The target was an RNA-binding S4 domain-containing protein from Alphaproteobacteria.

Target sequence: MSASKDVRVDKWLWYARFFKSRSLATQFCQAGKLRIDGTIVKKAHHSVRPGEVLTFARGHQVRVIKVLALGTRRGPAPEAQSLYEDMSPPAPPRKGKPGAAAKPMAREPGSGRPTKRERRQLDKLIGE

Starting antibody Fv, numbered sequentially along each chain: VH: QITLKESGPTLVKPTQTLTLTCTFSGFSLDEGFTGVSWIRQPPGKALEWLASILSSDLKFYNPSLKSRLTVTKDTSKNQVVLTMTNMDPVDTATYYCARLTPEAFDYWGQGTLVTVSS VL: DIQMTQSPSSLSTSVGDRVTITCRASQDIEKFVAWYQQKPGKAPKLLIYDASNLRSGVASRFSGSGSGTDFTFTISSLQPEDVATYFCQQIESTSFTFGQGTKLEIK

A model of the two together, with the target as the first chain:
């Protein structure tokens, strides 16, 4: 059995399509905005393992993501979504805010990965 | 050797529920990104993807048909089951199951023709 | 849904000719395109994945290229056994879609 290879948390976040680029994922980790199993992680090169739970806020949504697999690349959305179980609470409706996304996922419950379209909208709002 | 085979009824009356079973060998749905997908093809027409189920039990459905489709798996039997409700003559097609990988549908069953008529 | 528009819908040409089939996606799908060959009465067979990667065991006369929205499938020298319908397919989204197909015949 091949041992689990180490994957840096910033790279994993990019594989899973939580960030448009690795650089954005690295900056997010370094800003201390990520918890792994409840502990703040500031080092973007921190290794992740299957079973760990990542918690972070993005916009008005809290993401709670259980790592299922480490991945080998940033693949298409179905591959990216297979890397994790989405345990995030539903995003609250945003009163009076333009562009707040309803987050319908094309997959069954437990998914919370934004679609590629939703990610593009988030990127525009952030100015990336 | 990887193989997949579709089984189920070949004739269904309008409004009935279709249940098809895909039995496969040479791979398992235990871990990793591996899945089984259902695709149909009306005679002389294009392929239409219906549903997929992954080893993680993550499921994807064609949005235009989602209310009519259910996909499940039994990993101990190497089987995936598709259920499609409220069948109509326009649903007459060859139904395939195929293995889903991160890159493509790389192995396909031979298909089973399902005719929907009174 | 991401629409895959394939052209031409049919093509008749001679053994030895170069064949080109195109596929246009309604939005950017990076390189996440597969190409399939389907002979009459048979299931589709995967030829190319990730736009340009030839599946092991597939003849080298088949190739693919493209990224973004425009993709090309090529047979460098048509052989009699290549009579088939060819489909492109995107796997970028969680709602997989196919092109409508190109029926290839020999004059």
């Amino acid at each position: 059995m091949s041992a689990s290879k180490d994957v840096r948390v910033d790279k994993w976040l990019w594989y899973a399509r939580f960030f448009k680029s690795r650089s954005l994922a690295t900056q997010f980790c370094q800003a201390g905005k990520l918890r792994i199993d409840g502990t703040i992680v500031k080092k973007a090169h921190h290794s992740v393992r299957p079973g760990e739970v990542l918690t972070f806020a993005r916009g008005h949504q809290v993401r709670v993501i259980k790592v299922l697999a480490l991945g080998t690349r940033r693949g298409p959305a179905p591959e990216a979504q297979s890397l994790y179980e989405d345990m995030s609470p539903p995003a609250p409706p945003r009163k009076g805010k333009p562009g707040a996304a309803a987050k319908p996922m094309a997959r069954e419950p437990g998914s919370g990965r934004p679609t590629k379209r939703e990610r593009r909208q988030l990127d525009k709002l952030i100015g990336e | 050797q990887i193989t997949l085979k579709e089984s189920g009824p070949t004739l269904v009356k309008p409004t009935q529920t279709l249940t098809l079973t895909c039995t496969f060998s040479g791979f398992s749905l235990d871990e990793g990104f591996t899945g089984v997908s259902w695709i149909r093809q009306p005679p002389g027409k294009a392929l239409e993807w219906l549903a997929s189920i992954l080893s993680s039990d993550l499921k994807f459905y064609n949005p235009s048909l989602k209310s009519r489709l259910t996909v499940t798996k039994d990993t101990s039997k190497n089987q995936v089951v598709l259920t499609m409700t409220n069948m109509d003559p326009v649903d007459t097609a060859t139904y395939y199951c195929a293995r889903l990988t991160p890159e493509a549908f790389d192995y396909w069953g031979q298909g089973t023709l399902v005719t929907v008529s009174s | 849904d991401i629409q895959m528009t394939q052209s031409p819908s049919s093509l008749s040409t001679s053994v030895g000719d170069r064949v080109t089939i195109t596929c246009r996606a309604s939005q950017d799908i990076e390189k996440f395109v597969a190409w399939y060959q389907q002979k009459p009465g048979k299931a589709p067979k995967l030829l190319i994945y990730d736009a340009s990667n030839l599946r092991s065991g597939v003849a080298s006369r088949f190739s693919g290229s493209g990224s973004g929205t425009d993709f090309t499938f090529t047979i460098s020298s048509l052989q009699p056994e290549d009579v088939a319908t060819y489909f492109c397919q995107q796997i970028e989204s969680t709602s997989f879609t196919f092109g409508q197909g190109t029926k290839l015949e020999i004059k």

All structures and binding outcomes described here were predicted by computation, not measured.

In silico, heavy S55R/S56N raised affinity for the target. In CDR-H2, heavy S55 had made no steady contact and S56 had only grazed target L68. The new arginine brushed target L68, A69 and S82, the asparagine packed against L68, and heavy F60 gained contact with target Q81. Longer side chains probably bridged a gap, though neither mutation could be credited alone. This mutant became the incumbent, the design on which further mutations were made.

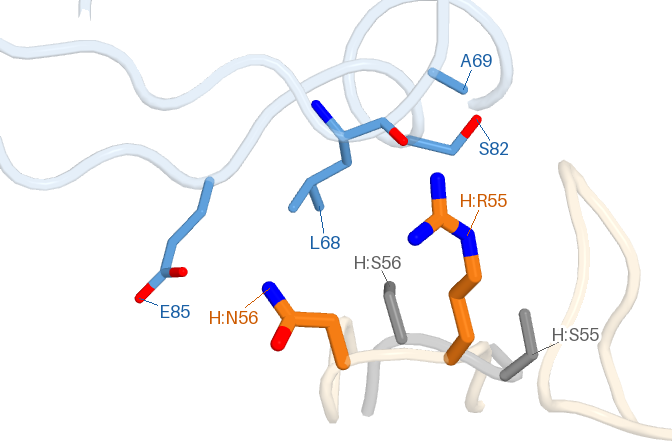
Heavy S55R/S56N, with old side chains in gray, new ones in orange, and target L68, A69, S82 and E85 in blue. Each close-up shows one of several predicted models, with close polar atoms joined by dashes; the text counts only contacts that most of the models share.

The heavy L58K mutant was predicted to bind about as well as the incumbent and was not kept. The CDR-H2 leucine had rested against target Q81 and S82, whereas lysine only skimmed Q81. Gains nearby may have compensated: heavy L54 packed against target S82, and heavy N56 hydrogen-bonded to the backbone of target Y84.

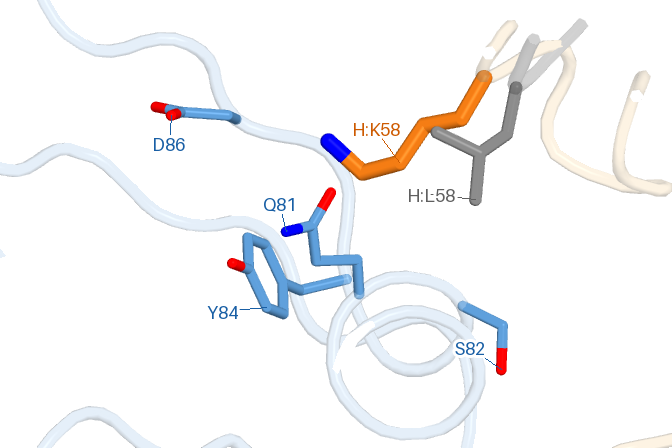
Heavy L58K beside target Q81, S82, Y84 and D86.

Scoring heavy L54S/R55L suggested far poorer binding. Heavy L54 had lightly touched target S82, and heavy R55 had reached target L68, A69 and S82. The mutant could not be placed reliably on the target, so the cost of losing the leucine's bulk could not be separated from that of losing the arginine's polar tip.

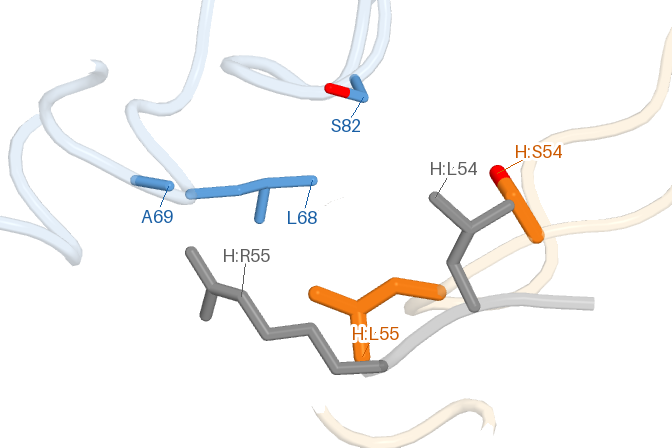
Heavy L54S/R55L with target L68, A69 and S82.

In silico, heavy F33N left affinity essentially unaltered, and the incumbent stood. The CDR-H1 ring had covered target P78, E79 and S82, while asparagine made only glancing contact with E79 and S82. A close approach between light K31 and target R73 also disappeared, and relief of that like-charge repulsion may have offset the lost packing.

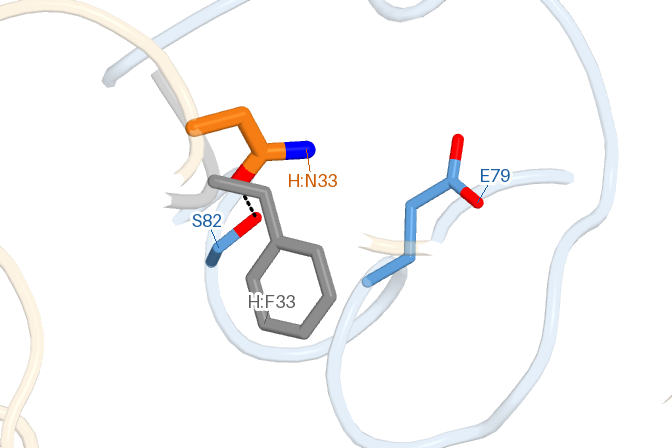
Heavy F33N near target E79 and S82, with the old binder laid onto the new pose.

The heavy F60V mutant was expected to be much less able to bind. The CDR-H2 phenylalanine had lain against target P78 and Q81, and with valine no dependable pose emerged. Aromatic faces pair well with proline rings, an arrangement that a short, branched side chain presumably could not reproduce.

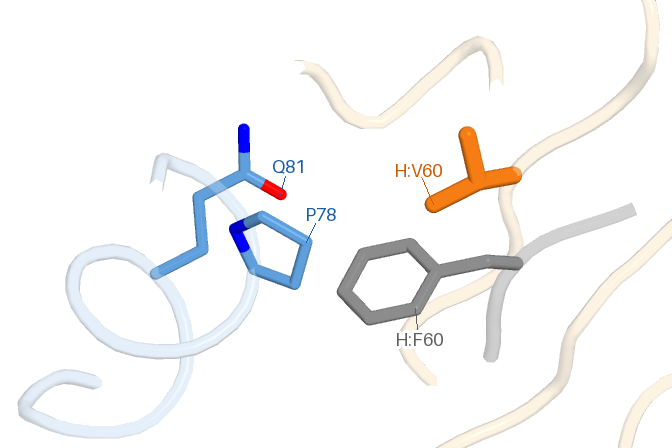
Heavy F60V with target P78 and Q81.

Scoring heavy L58S pointed to poorer predicted binding. The leucine's packing against target Q81 and S82 gave way to faint contacts with target Q81 and S111. Light K31 again lost its proximity to target R73, but this did not rescue the mutant. Unlike lysine, serine had no hydrocarbon stem to stand in for leucine, which may explain the difference.

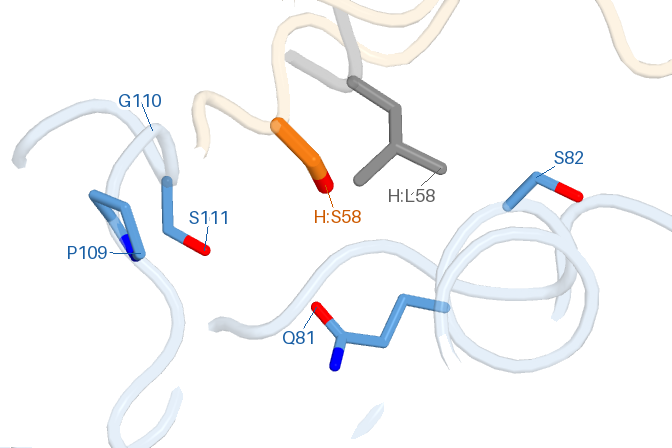
Heavy L58S among target Q81, S82, P109, G110 and S111.

In silico, heavy L58D sharply lowered affinity. No credible complex was obtained to show what replaced the leucine's contacts with target Q81 and S82. Aspartate is short and costly to strip of water, and its charge may also have suited this region poorly, given the acidic target residues E79, E85 and D86.

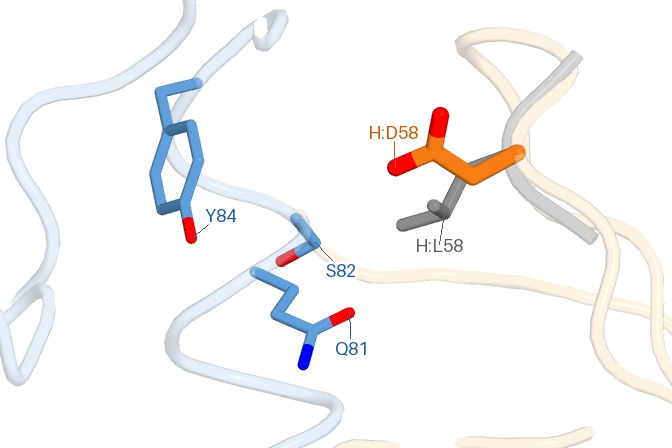
Heavy L58D laid onto the earlier design's pose, with target Q81, S82 and Y84.

The heavy F60L mutant was predicted to be less able to bind. Leucine still reached target P78 and Q81, but only grazed the surface on which phenylalanine had packed. Hydrophobicity alone therefore seemed insufficient without the breadth and flatness of the ring.

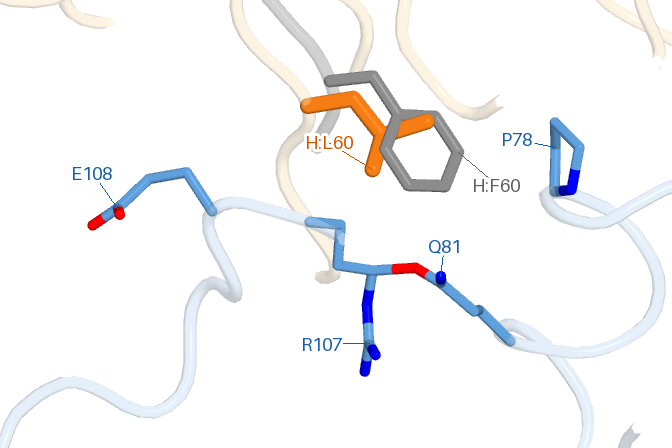
Heavy F60L beside target P78, Q81, R107 and E108.

Scoring heavy E103Q suggested better binding, and the mutant became the incumbent. Neither glutamate nor glutamine at this CDR-H3 position held a steady contact with the target, so the contacts did not explain the gain. One possibility was electrostatic: the mutation removed a negative charge next to heavy P102, which lay against target E79.

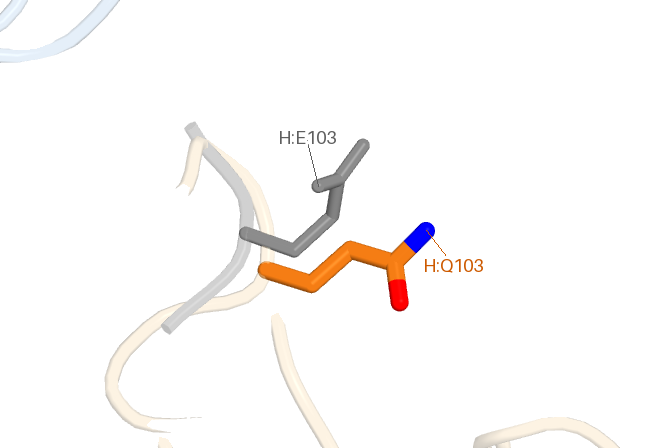
Heavy E103Q, with no target residue close enough to be drawn.

In silico, heavy R55W greatly reduced affinity. In the new incumbent, the arginine donated a hydrogen bond to the backbone of target S82, whereas tryptophan leaned on target A69. Heavy N56 took over the backbone bond and heavy L54 packed against S82, but heavy F33 lost target P78 and light I91 lost target P76. The bulky indole may have shifted the antibody, gaining local contacts at the expense of those on the prolines.

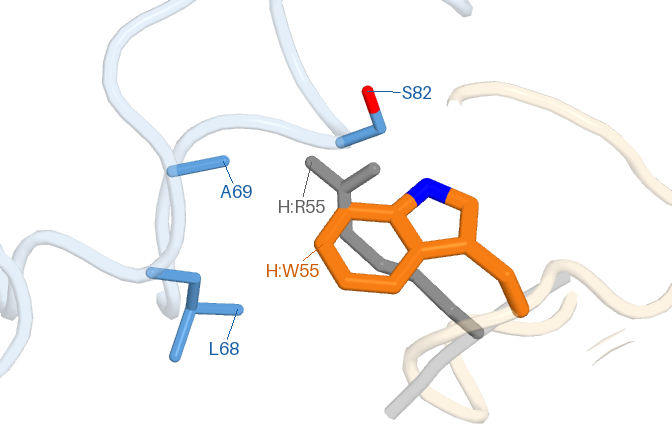
Heavy R55W near target L68, A69 and S82, with the old binder laid onto the new pose.

The heavy N56H mutant was expected to bind less well than the incumbent. Histidine packed against target L68 just as asparagine had, leaving no evident cause among the contacts. The smaller amide may simply have fitted better than the imidazole ring.

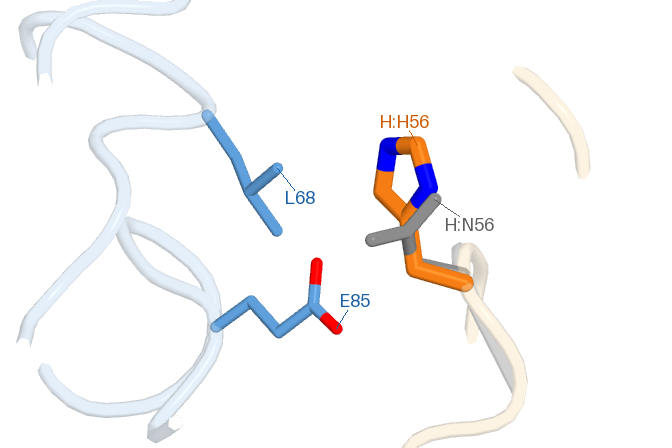
Heavy N56H with target L68 and E85.

Scoring light D50F/S93I gave a prediction of far poorer binding. Light D50 in CDR-L2 had formed a salt bridge with target R73, and light S93 in CDR-L3 had brushed target A77 and P78. The mutant's placement was uncertain. Depriving the arginine of its counter-charge was a plausible cause, but crowding by isoleucine could not be excluded.

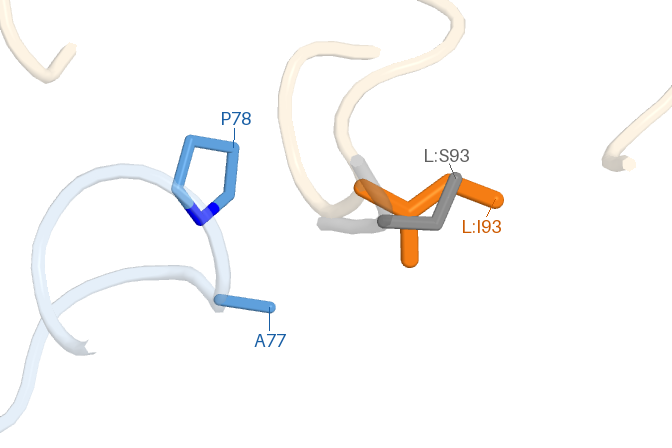
Light S93I, from the D50F/S93I mutant, beside target A77 and P78.

In silico, heavy P102K improved affinity. The CDR-H3 proline had merely packed against target E79. Lysine preserved that packing while adding a salt bridge to E79 and a hydrogen bond to target T72, putting both its stem and its charged tip to use. These gains apparently outweighed the lost contacts of light I91 with target P76 and of light T94 with target A77. The mutation was carried into the incumbent.

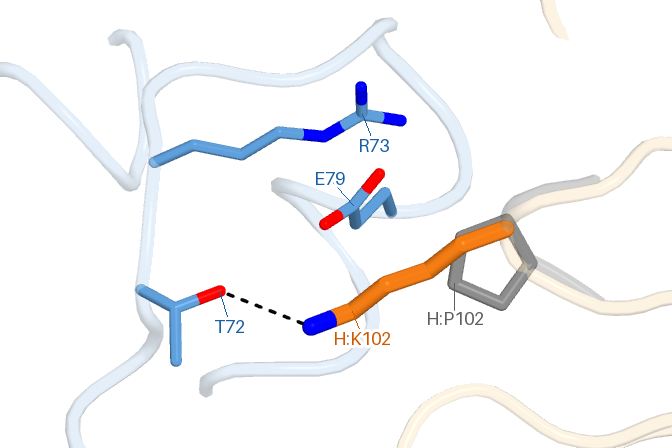
Heavy P102K near target T72, R73 and E79, with the old binder laid onto the new pose.

The heavy L58H/light F32D mutant was predicted to be far less able to bind. Heavy L58 had packed against target Q81 and S82, and light F32 in CDR-L1 had lain over target G75 and P76. Both nonpolar side chains became polar, and no trustworthy pose remained. Either loss, or both together, could have been responsible.

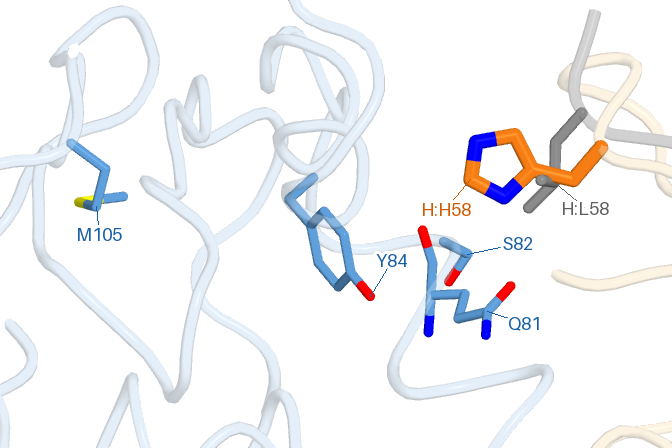
Heavy L58H, from the double mutant, with target Q81, S82, Y84 and M105.

Scoring heavy F33N/light F32Y suggested much poorer binding. Heavy N33 kept the packing against target E79 and hydrogen-bonded to target S82, but gave up target P78. Light Y32 still covered target G75 and P76 and bonded to the backbone of target R74, while light E30 lost its salt bridge to that arginine. The new hydrogen bonds seemingly did not repay these losses. Heavy F33N alone had been neutral, but in an earlier incumbent, so the tyrosine could not be blamed with certainty.

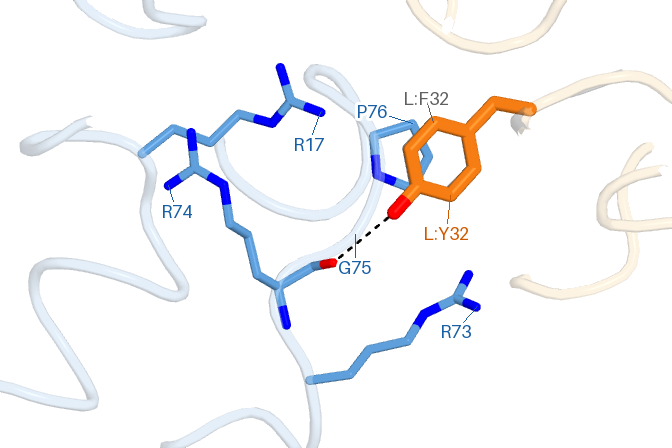
Light F32Y near target R17, R73, R74, G75 and P76, with the old binder laid onto the new pose.

In silico, light T94G made little difference to affinity and was not adopted. The CDR-L3 threonine had packed against target P78, which glycine scarcely reached. Light I91 regained its contact with target P76, perhaps balancing the loss.

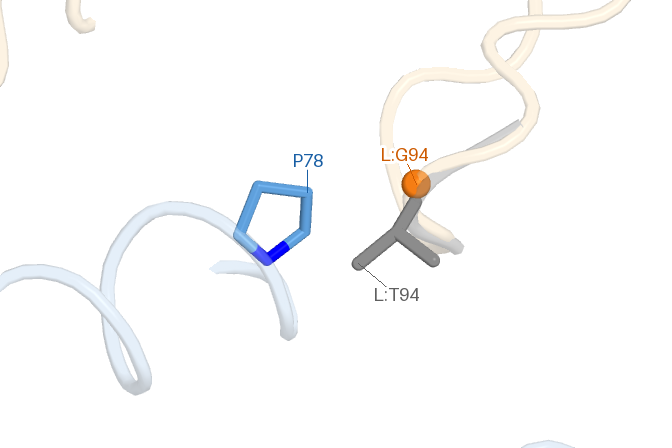
Light T94G beside target P78, with the old binder laid onto the new pose.

The heavy F60A mutant was expected to bind more weakly. The ring's contacts with target P78 and Q81 vanished, and alanine instead met target M105, while light I91 touched down on target P76. Alanine, leucine and valine had all fallen short, consistent with a preference for an aromatic ring. Size alone did not explain why valine had fared worst.

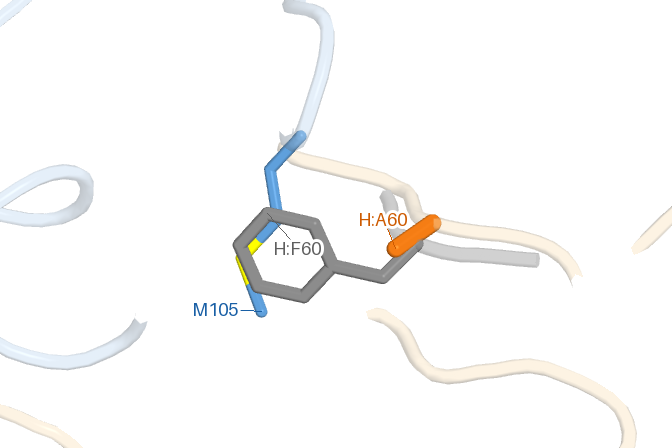
Heavy F60A beside target M105, with the old binder laid onto the new pose.

The best design overall carried heavy S55R/S56N/P102K/E103Q and an unchanged light chain. It was predicted to bind far better than the starting antibody, with moderate confidence in the modelled interface.

Its sequence was: VH: QITLKESGPTLVKPTQTLTLTCTFSGFSLDEGFTGVSWIRQPPGKALEWLASILRNDLKFYNPSLKSRLTVTKDTSKNQVVLTMTNMDPVDTATYYCARLTKQAFDYWGQGTLVTVSS VL: DIQMTQSPSSLSTSVGDRVTITCRASQDIEKFVAWYQQKPGKAPKLLIYDASNLRSGVASRFSGSGSGTDFTFTISSLQPEDVATYFCQQIESTSFTFGQGTKLEIK

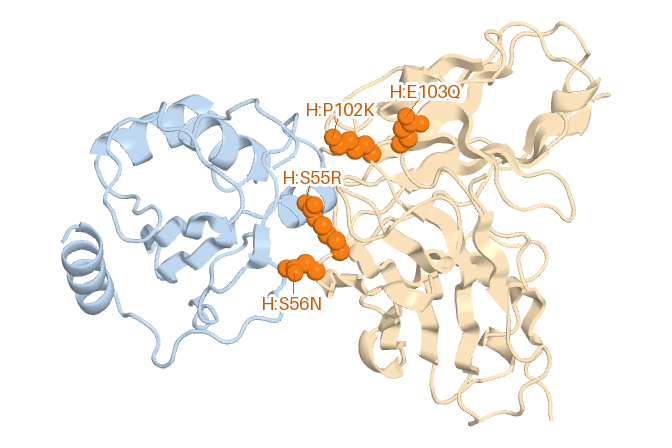
The whole final complex, with the target in pale blue, the binder in pale orange and the side chains that differ from the start as orange spheres.

The predictions favored nonpolar packing along the target's loop and helix from G75 to S82. Light F32 covered target G75 and P76, while heavy F33, heavy F60, light T94 and light F96 gathered around target P78. The case for an aromatic ring was clearest at heavy 60, whereas heavy 33 and light 94 each tolerated a smaller residue as a single mutation. Heavy 58 appeared to need an aliphatic stretch, as in leucine or lysine.

Around this core, the models favored complementary polar groups: lysine at heavy 102 for target E79 and T72, a neutral amide at heavy 103, arginine at heavy 55 for the backbone of target S82, and asparagine at heavy 56 against target L68. The acidic light E30, D50 and E92 engaged the target's arginines R17, R73 and R74, and light E92 also made a backbone hydrogen bond with target A77, although none was mutated alone. The predictions argued against short polar residues at heavy 58, aliphatic replacements at heavy 60 and rings at heavy 55 or 56. Double mutants that altered heavy L54, light F32 or light D50 also fared badly, which counselled caution at those positions.